# A nanobody against an archaeal Mrr domain protein

The surface this nanobody covers is made of several helices, neighbouring strands and connecting loops, with aromatic and aliphatic side chains lying among amides and positive charges. It belongs to an archaeal restriction endonuclease type IV Mrr domain-containing protein.

Target sequence: MSRGSLIELASKYFRQNGYTIEKDAVLEGISGLPRKFDMVIRKGKEQHSVWIKDWKRTVGVNIVINMDKASEDVGFPKPVMISDKFSGHAKAYANRRGITLLSKRQILRMLG

Starting nanobody: QVQLVESGGGLVQPRGSLRLSCAASGFMSTVAGMSWYRQAPGKEREMVSTITTLNDRTNYSDSVKGRFTISRDNAKNTVYLHMNSLKPEDTAVYYCNALTLDDEPWGQGTQVTVSS

Predicted complex (target, then binder):
């Protein structure tokens, strides 16, 4: 699947849930480093950083940790990662850290 | 990886109220939404209410709008169905369901009986 397919599905899902979307966001972290996100979504006081991995392979825990660190650096609680498959270690880390993992299947079910 | 246990069902008089609980355990960060369904004898299981876990967006079937409220206590990993203005046609087994990354587990159900 192309990145455009999953990003467009995610966009529809977030808009349906009342979020505004800033695509391809670059934010300056507290560290002084630029932090890139596929999206930043906003609704009232809620803000979520979003990484989208539109690929066939399983997302490993290191990728989730890297997003978590980037999100923490810009002060965004509860980041979201979107992909098809996540490893057991990735799921466990996300659960401990309060990171939302979403799949294309879940998005399609919530849109339908 | 996610288990669901419903509670709070029982016998109630028409126009009465009841609160159902669905206690969830396991990898809650994998859950995109939680739902209540119900099944009356001889009928198909039907959606009652849904709530998203990202931002608590709710939906209701037409038959329960204005009478039922779904809510979530994130700290307890529990979803509630607050049922008001109950009618005999609300009599059913009520089931909790979760939409996870890998599956859609169901609880065992809790019976709600509204006397006629």
């Amino acid at each position: 699947m192309s990145r455009g397919s999953l990003i467009e599905l995610a966009s529809k899902y977030f808009r349906q849930n009342g979020y505004t979307i800033e695509k391809d966001a670059v934010l300056e972290g507290i560290s002084g480093l630029p932090r890139k996100f596929d999206m930043v979504i906003r609704k009232g006081k809620e803000q979520h950083s979003v990484w989208i991995k539109d690929w066939k392979r399983t997302v490993g825990v290191n990728i989730v940790i890297n997003m978590d660190k980037a999100s923490e650096d810009v002060g965004f609680p509860k980041p979201v990662m979107i992909s098809d498959k996540f490893s057991g270690h990735a799921k466990a880390y996300a659960n401990r850290r309060g990171i939302t993992l979403l799949s294309k299947r879940q998005i399609l079910r919530m849109l339908g | 990886q996610v288990q669901l246990v419903e509670s709070g069902g029982g016998l109630v008089q028409p126009r009465g109220s009841l609160r159902l609980s669905c206690a969830a355990s396991g990898f809650m960060s994998t859950v995109a939404g939680m739902s209540w369904y119900r099944q009356a004898p001889g009928k198909e299981r039907e959606m009652v209410s849904t709530i998203t876990t990202l931002n608590d967006r709710t939906n209701y079937s037409d038959s329960v709008k204005g009478r039922f409220t779904i809510s979530r206590d994130n700290a307890k990993n529990t979803v509630y169905l607050h049922m008001n203005s109950l009618k005999p046609e609300d009599t059913a087994v009520y089931y909790c369901n979760a939409l996870t990354l890998d599956d859609e587990p169901w609880g065992q159900g809790t019976q709600v009986t509204v006397s006629s």

All structures here are computed, and each change in binding reflects how a predictive model rates the variant's interface, with nothing measured. Numbering runs sequentially along each chain and follows no antibody scheme. Every edit is made to the incumbent, the best nanobody so far.

## CDR3 and the target's C-terminal stretch

The first variant combines L to V at position 101 with E to D at position 104. The leucine touches target F86, K91, L101, L102, S103 and Q106, while the glutamate forms salt bridges with target R105 and R109. In sum, the pair is a predicted improvement, and both edits carry forward. The valine gives up target K91 and L102, and its backbone hydrogen bond moves from target R105 to S103. The aspartate keeps both bridges, and binder D103 gains a backbone bond to target R105. Shorter side chains may let the loop settle better, though this variant cannot apportion credit.

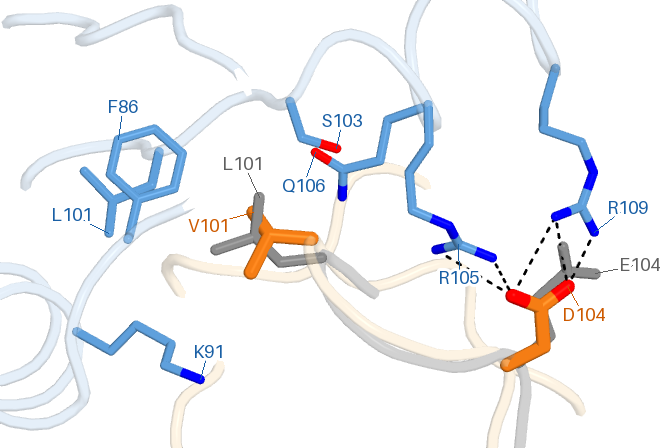
L to V at position 101 and E to D at position 104 near target F86, S103, R105 and R109, with old side chains gray, new ones orange and target residues blue. In every panel, a dashed line is a polar contact in that particular model; only those that persist from model to model count as bonds in the text.

Next comes L to Q at position 99, where the leucine rests against target Q106, R109 and M110. The quick reading of the prediction is that this hurts binding badly, so leucine stays. Glutamine keeps the backbone bond to target Q106, but neither it nor binder A32 now packs against that residue. A polar amide probably suits this partly greasy surface poorly.

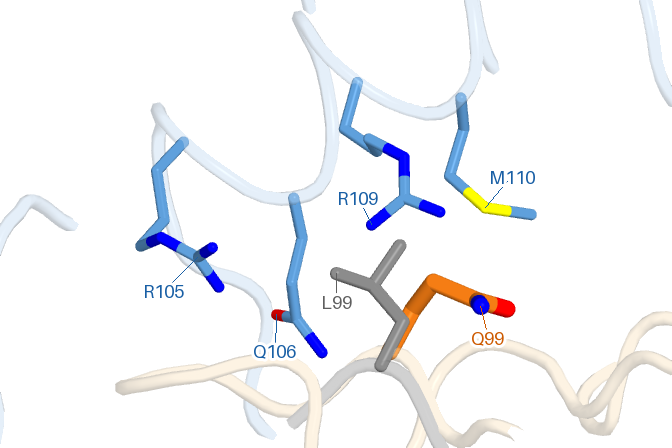
L to Q at position 99, beside target Q106, R109 and M110.

## Contacts around target N17 and N95

One variant pairs N to R at position 55 with D to E at position 102. The asparagine hydrogen-bonds to target N17, and the aspartate forms a salt bridge with target K91. Applied to this binder, the edits are predicted to be detrimental, and neither is kept. The bridge survives and binder L54 picks up target N17, but the arginine touches N17 without hydrogen bonding. Those lost bonds are a plausible cause, although the longer acid could also contribute.

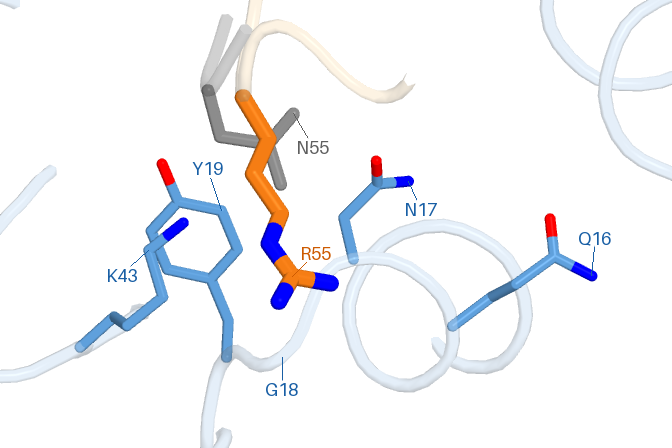
N to R at position 55, near target N17, Y19 and K43.

Another joins M to K at position 28 with R to K at position 57. The methionine's backbone bonds to target N95, and the arginine bonds to the backbone of target Q16. Judged against the incumbent, predicted binding is greatly diminished, and the pair is dropped. Binder K28 keeps its backbone bond, binder K57 only grazes target Q16 and N17, and binder S29 stops packing against target N95. Either edit could be responsible.

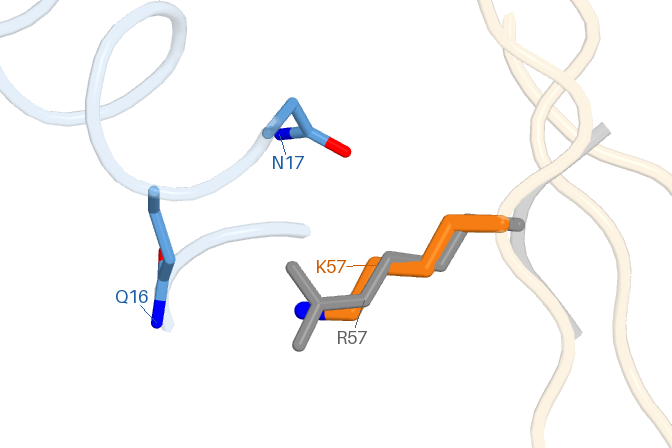
R to K at position 57 in the paired variant, with target Q16 and N17.

Now take R to K at position 57 alone, again replacing the partner of target Q16. This comes out as a neutral change in the prediction, and the incumbent stands. Lysine makes the same bond to the target backbone, so either long, basic donor apparently serves.

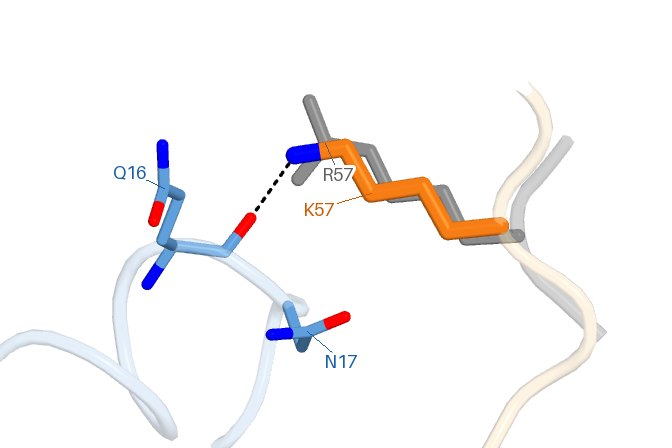
R to K at position 57 alone, with target Q16 and N17.

Then comes M to K at position 28 alone, at the residue whose backbone bonds to target N95. As modelled, it seems to hurt binding severely, and methionine stays. The complex cannot be placed with confidence, so there are no contacts to explain the loss. Still, the two single edits point to position 28 as the trouble in the pair.

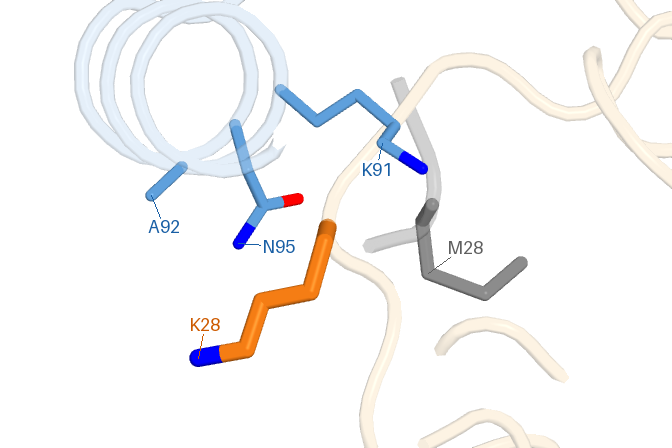
M to K at position 28, laid onto the earlier design's pose near target K91, A92 and N95.

## The surfaces facing CDR1 and CDR2

G to L at position 33 changes a residue with no consistent target contact. In this binder, the edit is predicted to benefit binding, and the variant becomes the incumbent. The new leucine reaches target M110, which binder L99 also touches. It probably extends that hydrophobic patch, covering surface that glycine leaves open.

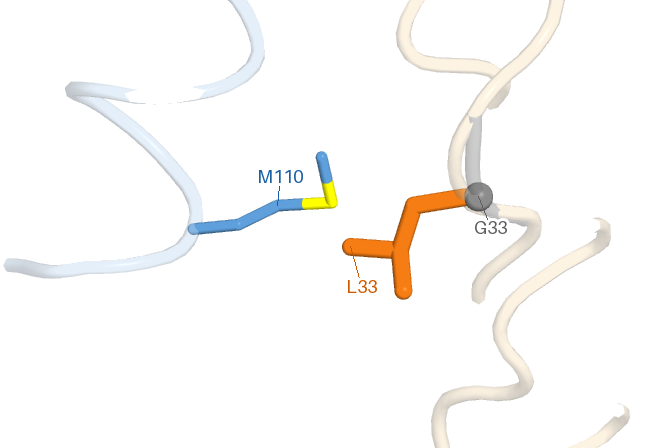
G to L at position 33, beside target M110.

The following variant has L to I at position 54 and L to N at position 99. The first leucine lies against target F14 and Y19, the second against target Q106, R109 and M110. Relative to the incumbent, computed binding is much weaker, so both leucines remain. Isoleucine keeps both aromatic contacts, whereas asparagine loses target R109 and M110, and binder A32 loses target Q106. Suspicion falls on position 99, given the glutamine result, but the isoleucine is not tested separately.

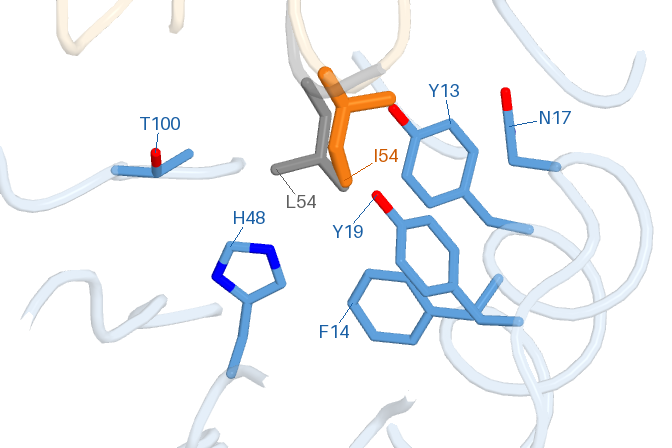
L to I at position 54, near target F14, Y19 and H48.

With G to Y at position 26, the residue replaced only brushes target N95. The predicted result is a setback, and glycine is retained. Tyrosine finds no lasting partner, while binder S29 loses its backbone bond to target N95 and binder V101 loses the contact with target L102 that it has in the incumbent. Glycine may permit a loop shape that tyrosine disfavors.

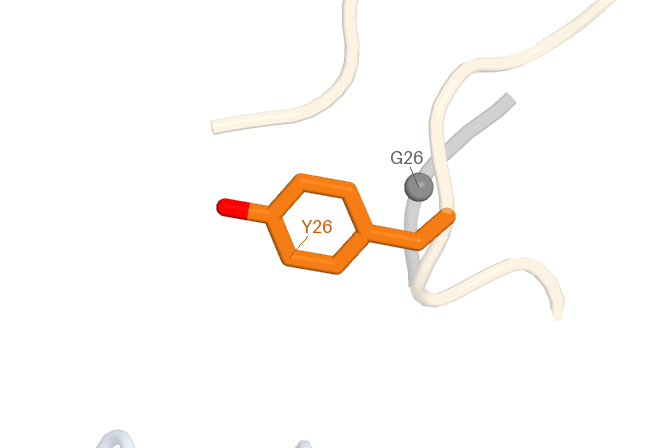
G to Y at position 26, with no target residue near enough to draw.

L to R at position 54 returns to the leucine against target F14 and Y19. At a glance, the prediction suggests weaker binding, and the edit is set aside. Arginine hydrogen-bonds to target Y19 and T100 and still leans on Y19, but leaves F14. The new bonds probably fail to repay the lost hydrophobic contact and the cost of partly burying a charge.

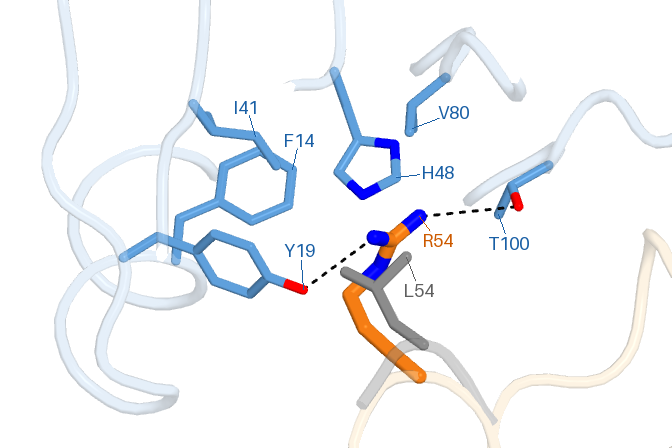
L to R at position 54, among target F14, Y19 and T100.

S to M at position 29 comes together with T to Y at position 30. The serine sits against target A94 and N95 and hydrogen-bonds to the backbone of target A94 and I99; the threonine touches target K91 and makes a backbone bond to Q106. Here the edits are expected to be highly detrimental to binding, and both are discarded. Tyrosine preserves the threonine's contacts. Methionine keeps a backbone pairing with target L101 and packs more widely, but loses the serine's other hydrogen bonds. Binder F27 also leaves target K91, and binder V101 leaves target L102. Losing the small hydroxyl may matter most, though the tyrosine's bulk cannot be excluded.

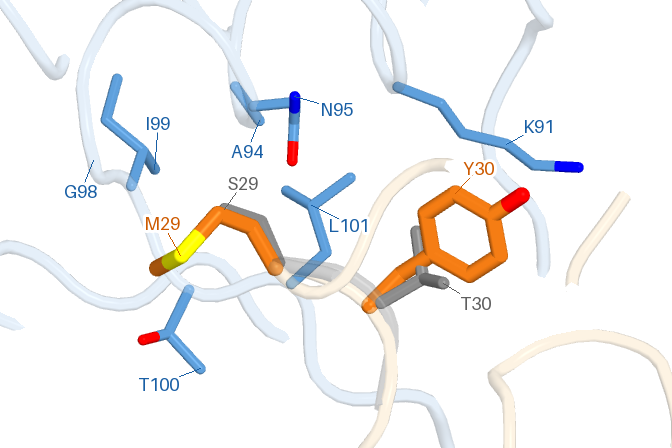
S to M at position 29 and T to Y at position 30, near target K91, A94, N95 and I99.

## The acidic run of CDR3 and other polar contacts

D to W at position 102 replaces the acid paired with target K91. Against the incumbent, modelled binding falls sharply, so aspartate stays. Tryptophan merely skims target R105, and binder V101 loses target L102. The likely cost is the salt bridge, with little packing from the large ring in return.

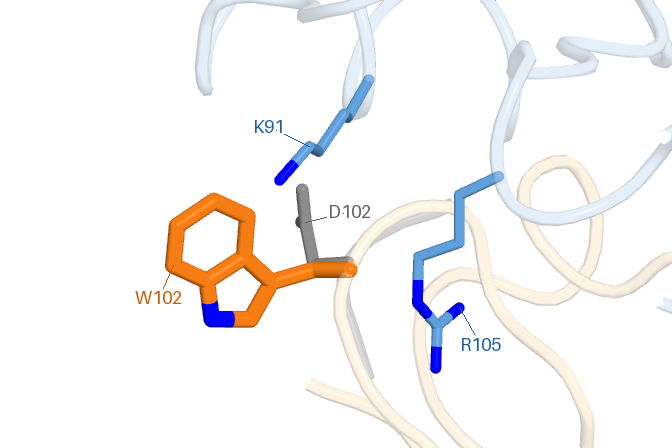
D to W at position 102, with target K91 and R105.

Next door, D to N at position 103 alters an acid in only glancing contact with target R105. The prediction amounts to a neutral change, which is not adopted. Asparagine is just as loosely engaged, suggesting that this charge contributes little.

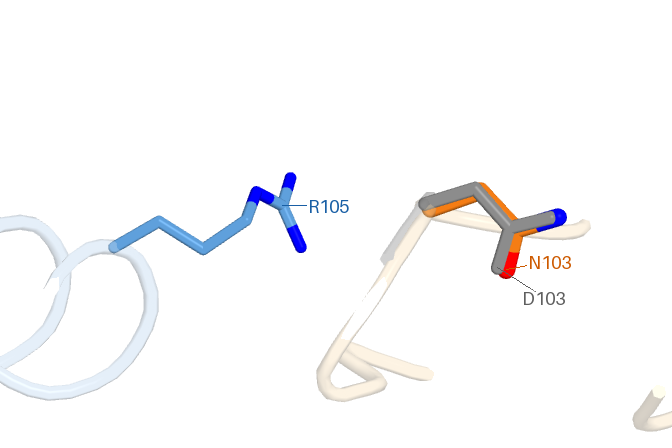
D to N at position 103, beside target R105.

T to N at position 30 is combined with N to Y at position 55. The threonine contacts target K91 and Q106, and the asparagine bonds to the backbone of target N17 while resting on Y19. In brief, the pair seems very damaging to predicted binding and is not kept. Binder N30 retains the threonine's contacts, but binder Y55 shifts to target K43 and E46, and binder V101 loses target L102. Both replacements tried at position 55 lose the bond to target N17, which is suggestive, though each has a companion edit.

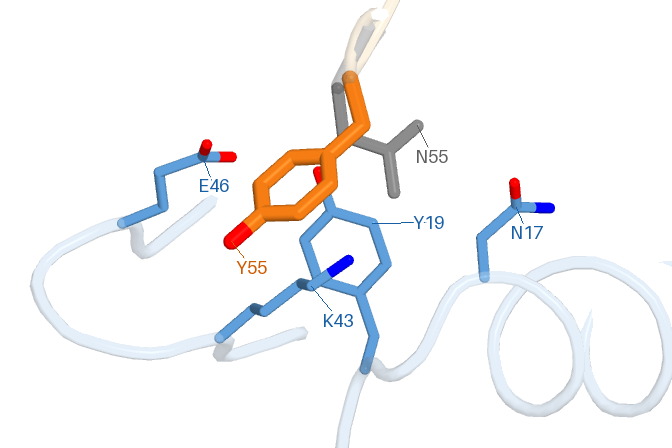
N to Y at position 55, with target N17, Y19, K43 and E46.

D to E at position 104 restores the starting residue at the acid bridging target R105 and R109. Applied here, it is predicted to be neutral for binding, and aspartate remains. Both bridges persist, although binder V101 loses its backbone bond to target S103. Either acid seems adequate, which suggests that the valine supplies the first variant's gain.

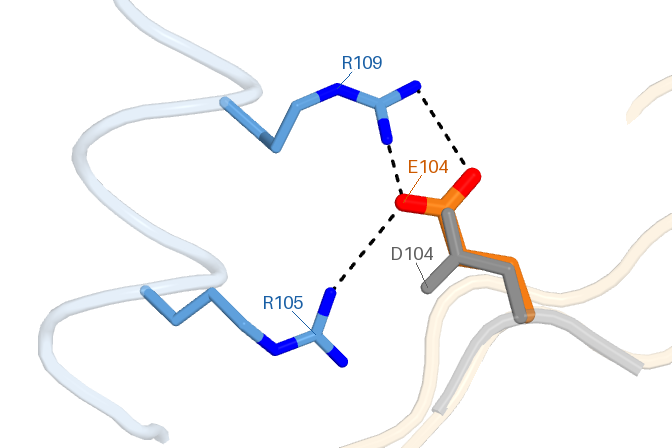
D to E at position 104, with target R105 and R109.

V to A at position 101 trims a side chain that touches target F86, L101, L102, S103 and Q106. Compared with the incumbent, the variant has diminished predicted binding, and valine stays. Alanine keeps only the backbone bond to target S103. It is probably too small to fill the site, whereas leucine may be too long to seat as well as valine.

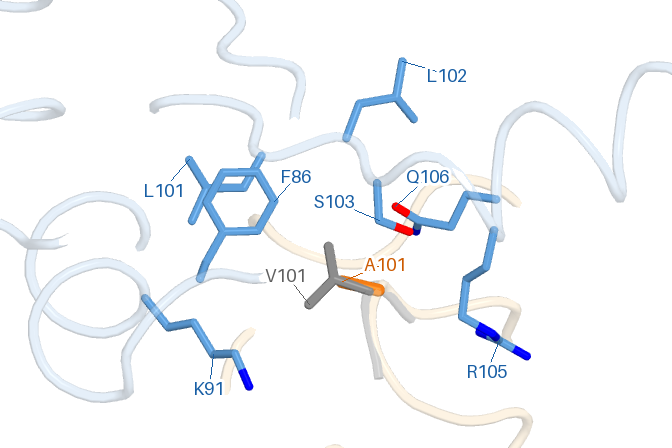
V to A at position 101, among target F86, L101, L102, S103 and Q106.

## The interface as a whole

The best design carries G to L at position 33, L to V at position 101 and E to D at position 104. It is predicted to bind far better than the start, and its interface is modelled with confidence.

Final nanobody: QVQLVESGGGLVQPRGSLRLSCAASGFMSTVALMSWYRQAPGKEREMVSTITTLNDRTNYSDSVKGRFTISRDNAKNTVYLHMNSLKPEDTAVYYCNALTVDDDPWGQGTQVTVSS

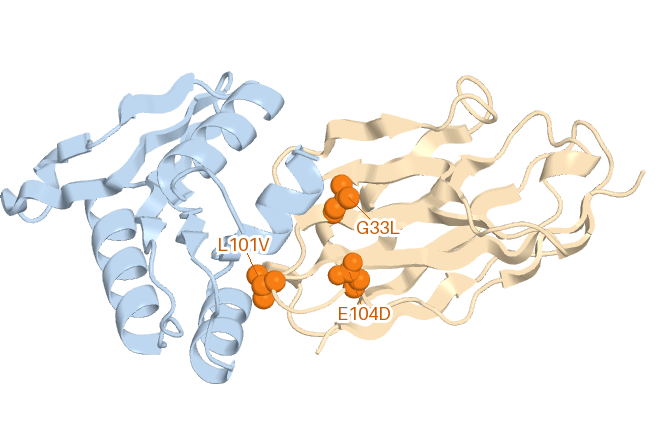
The whole final complex, with the target pale blue, the binder pale orange and side chains that differ from the start as orange spheres.

The predictions favor well-fitted aliphatic side chains: binder L33 and L99 around target M110, binder L54 against target F14 and Y19, and binder V101 beside target F86. They also favor acids facing the target's positive charges, with aspartate at binder position 102 for target K91 and either acid at 104 for target R105 and R109. The small hydrogen-bonding binder residues S29 and N55 look worth keeping, though that evidence comes from paired edits. Binder position 57 tolerates lysine, and 103 tolerates asparagine.

In the binder, the predictions argue against a polar amide at 99, arginine at 54, alanine at 101 and tryptophan at 102. They also disfavor tyrosine at 26 and lysine at 28, even though the original residues there meet the target only faintly or through the backbone.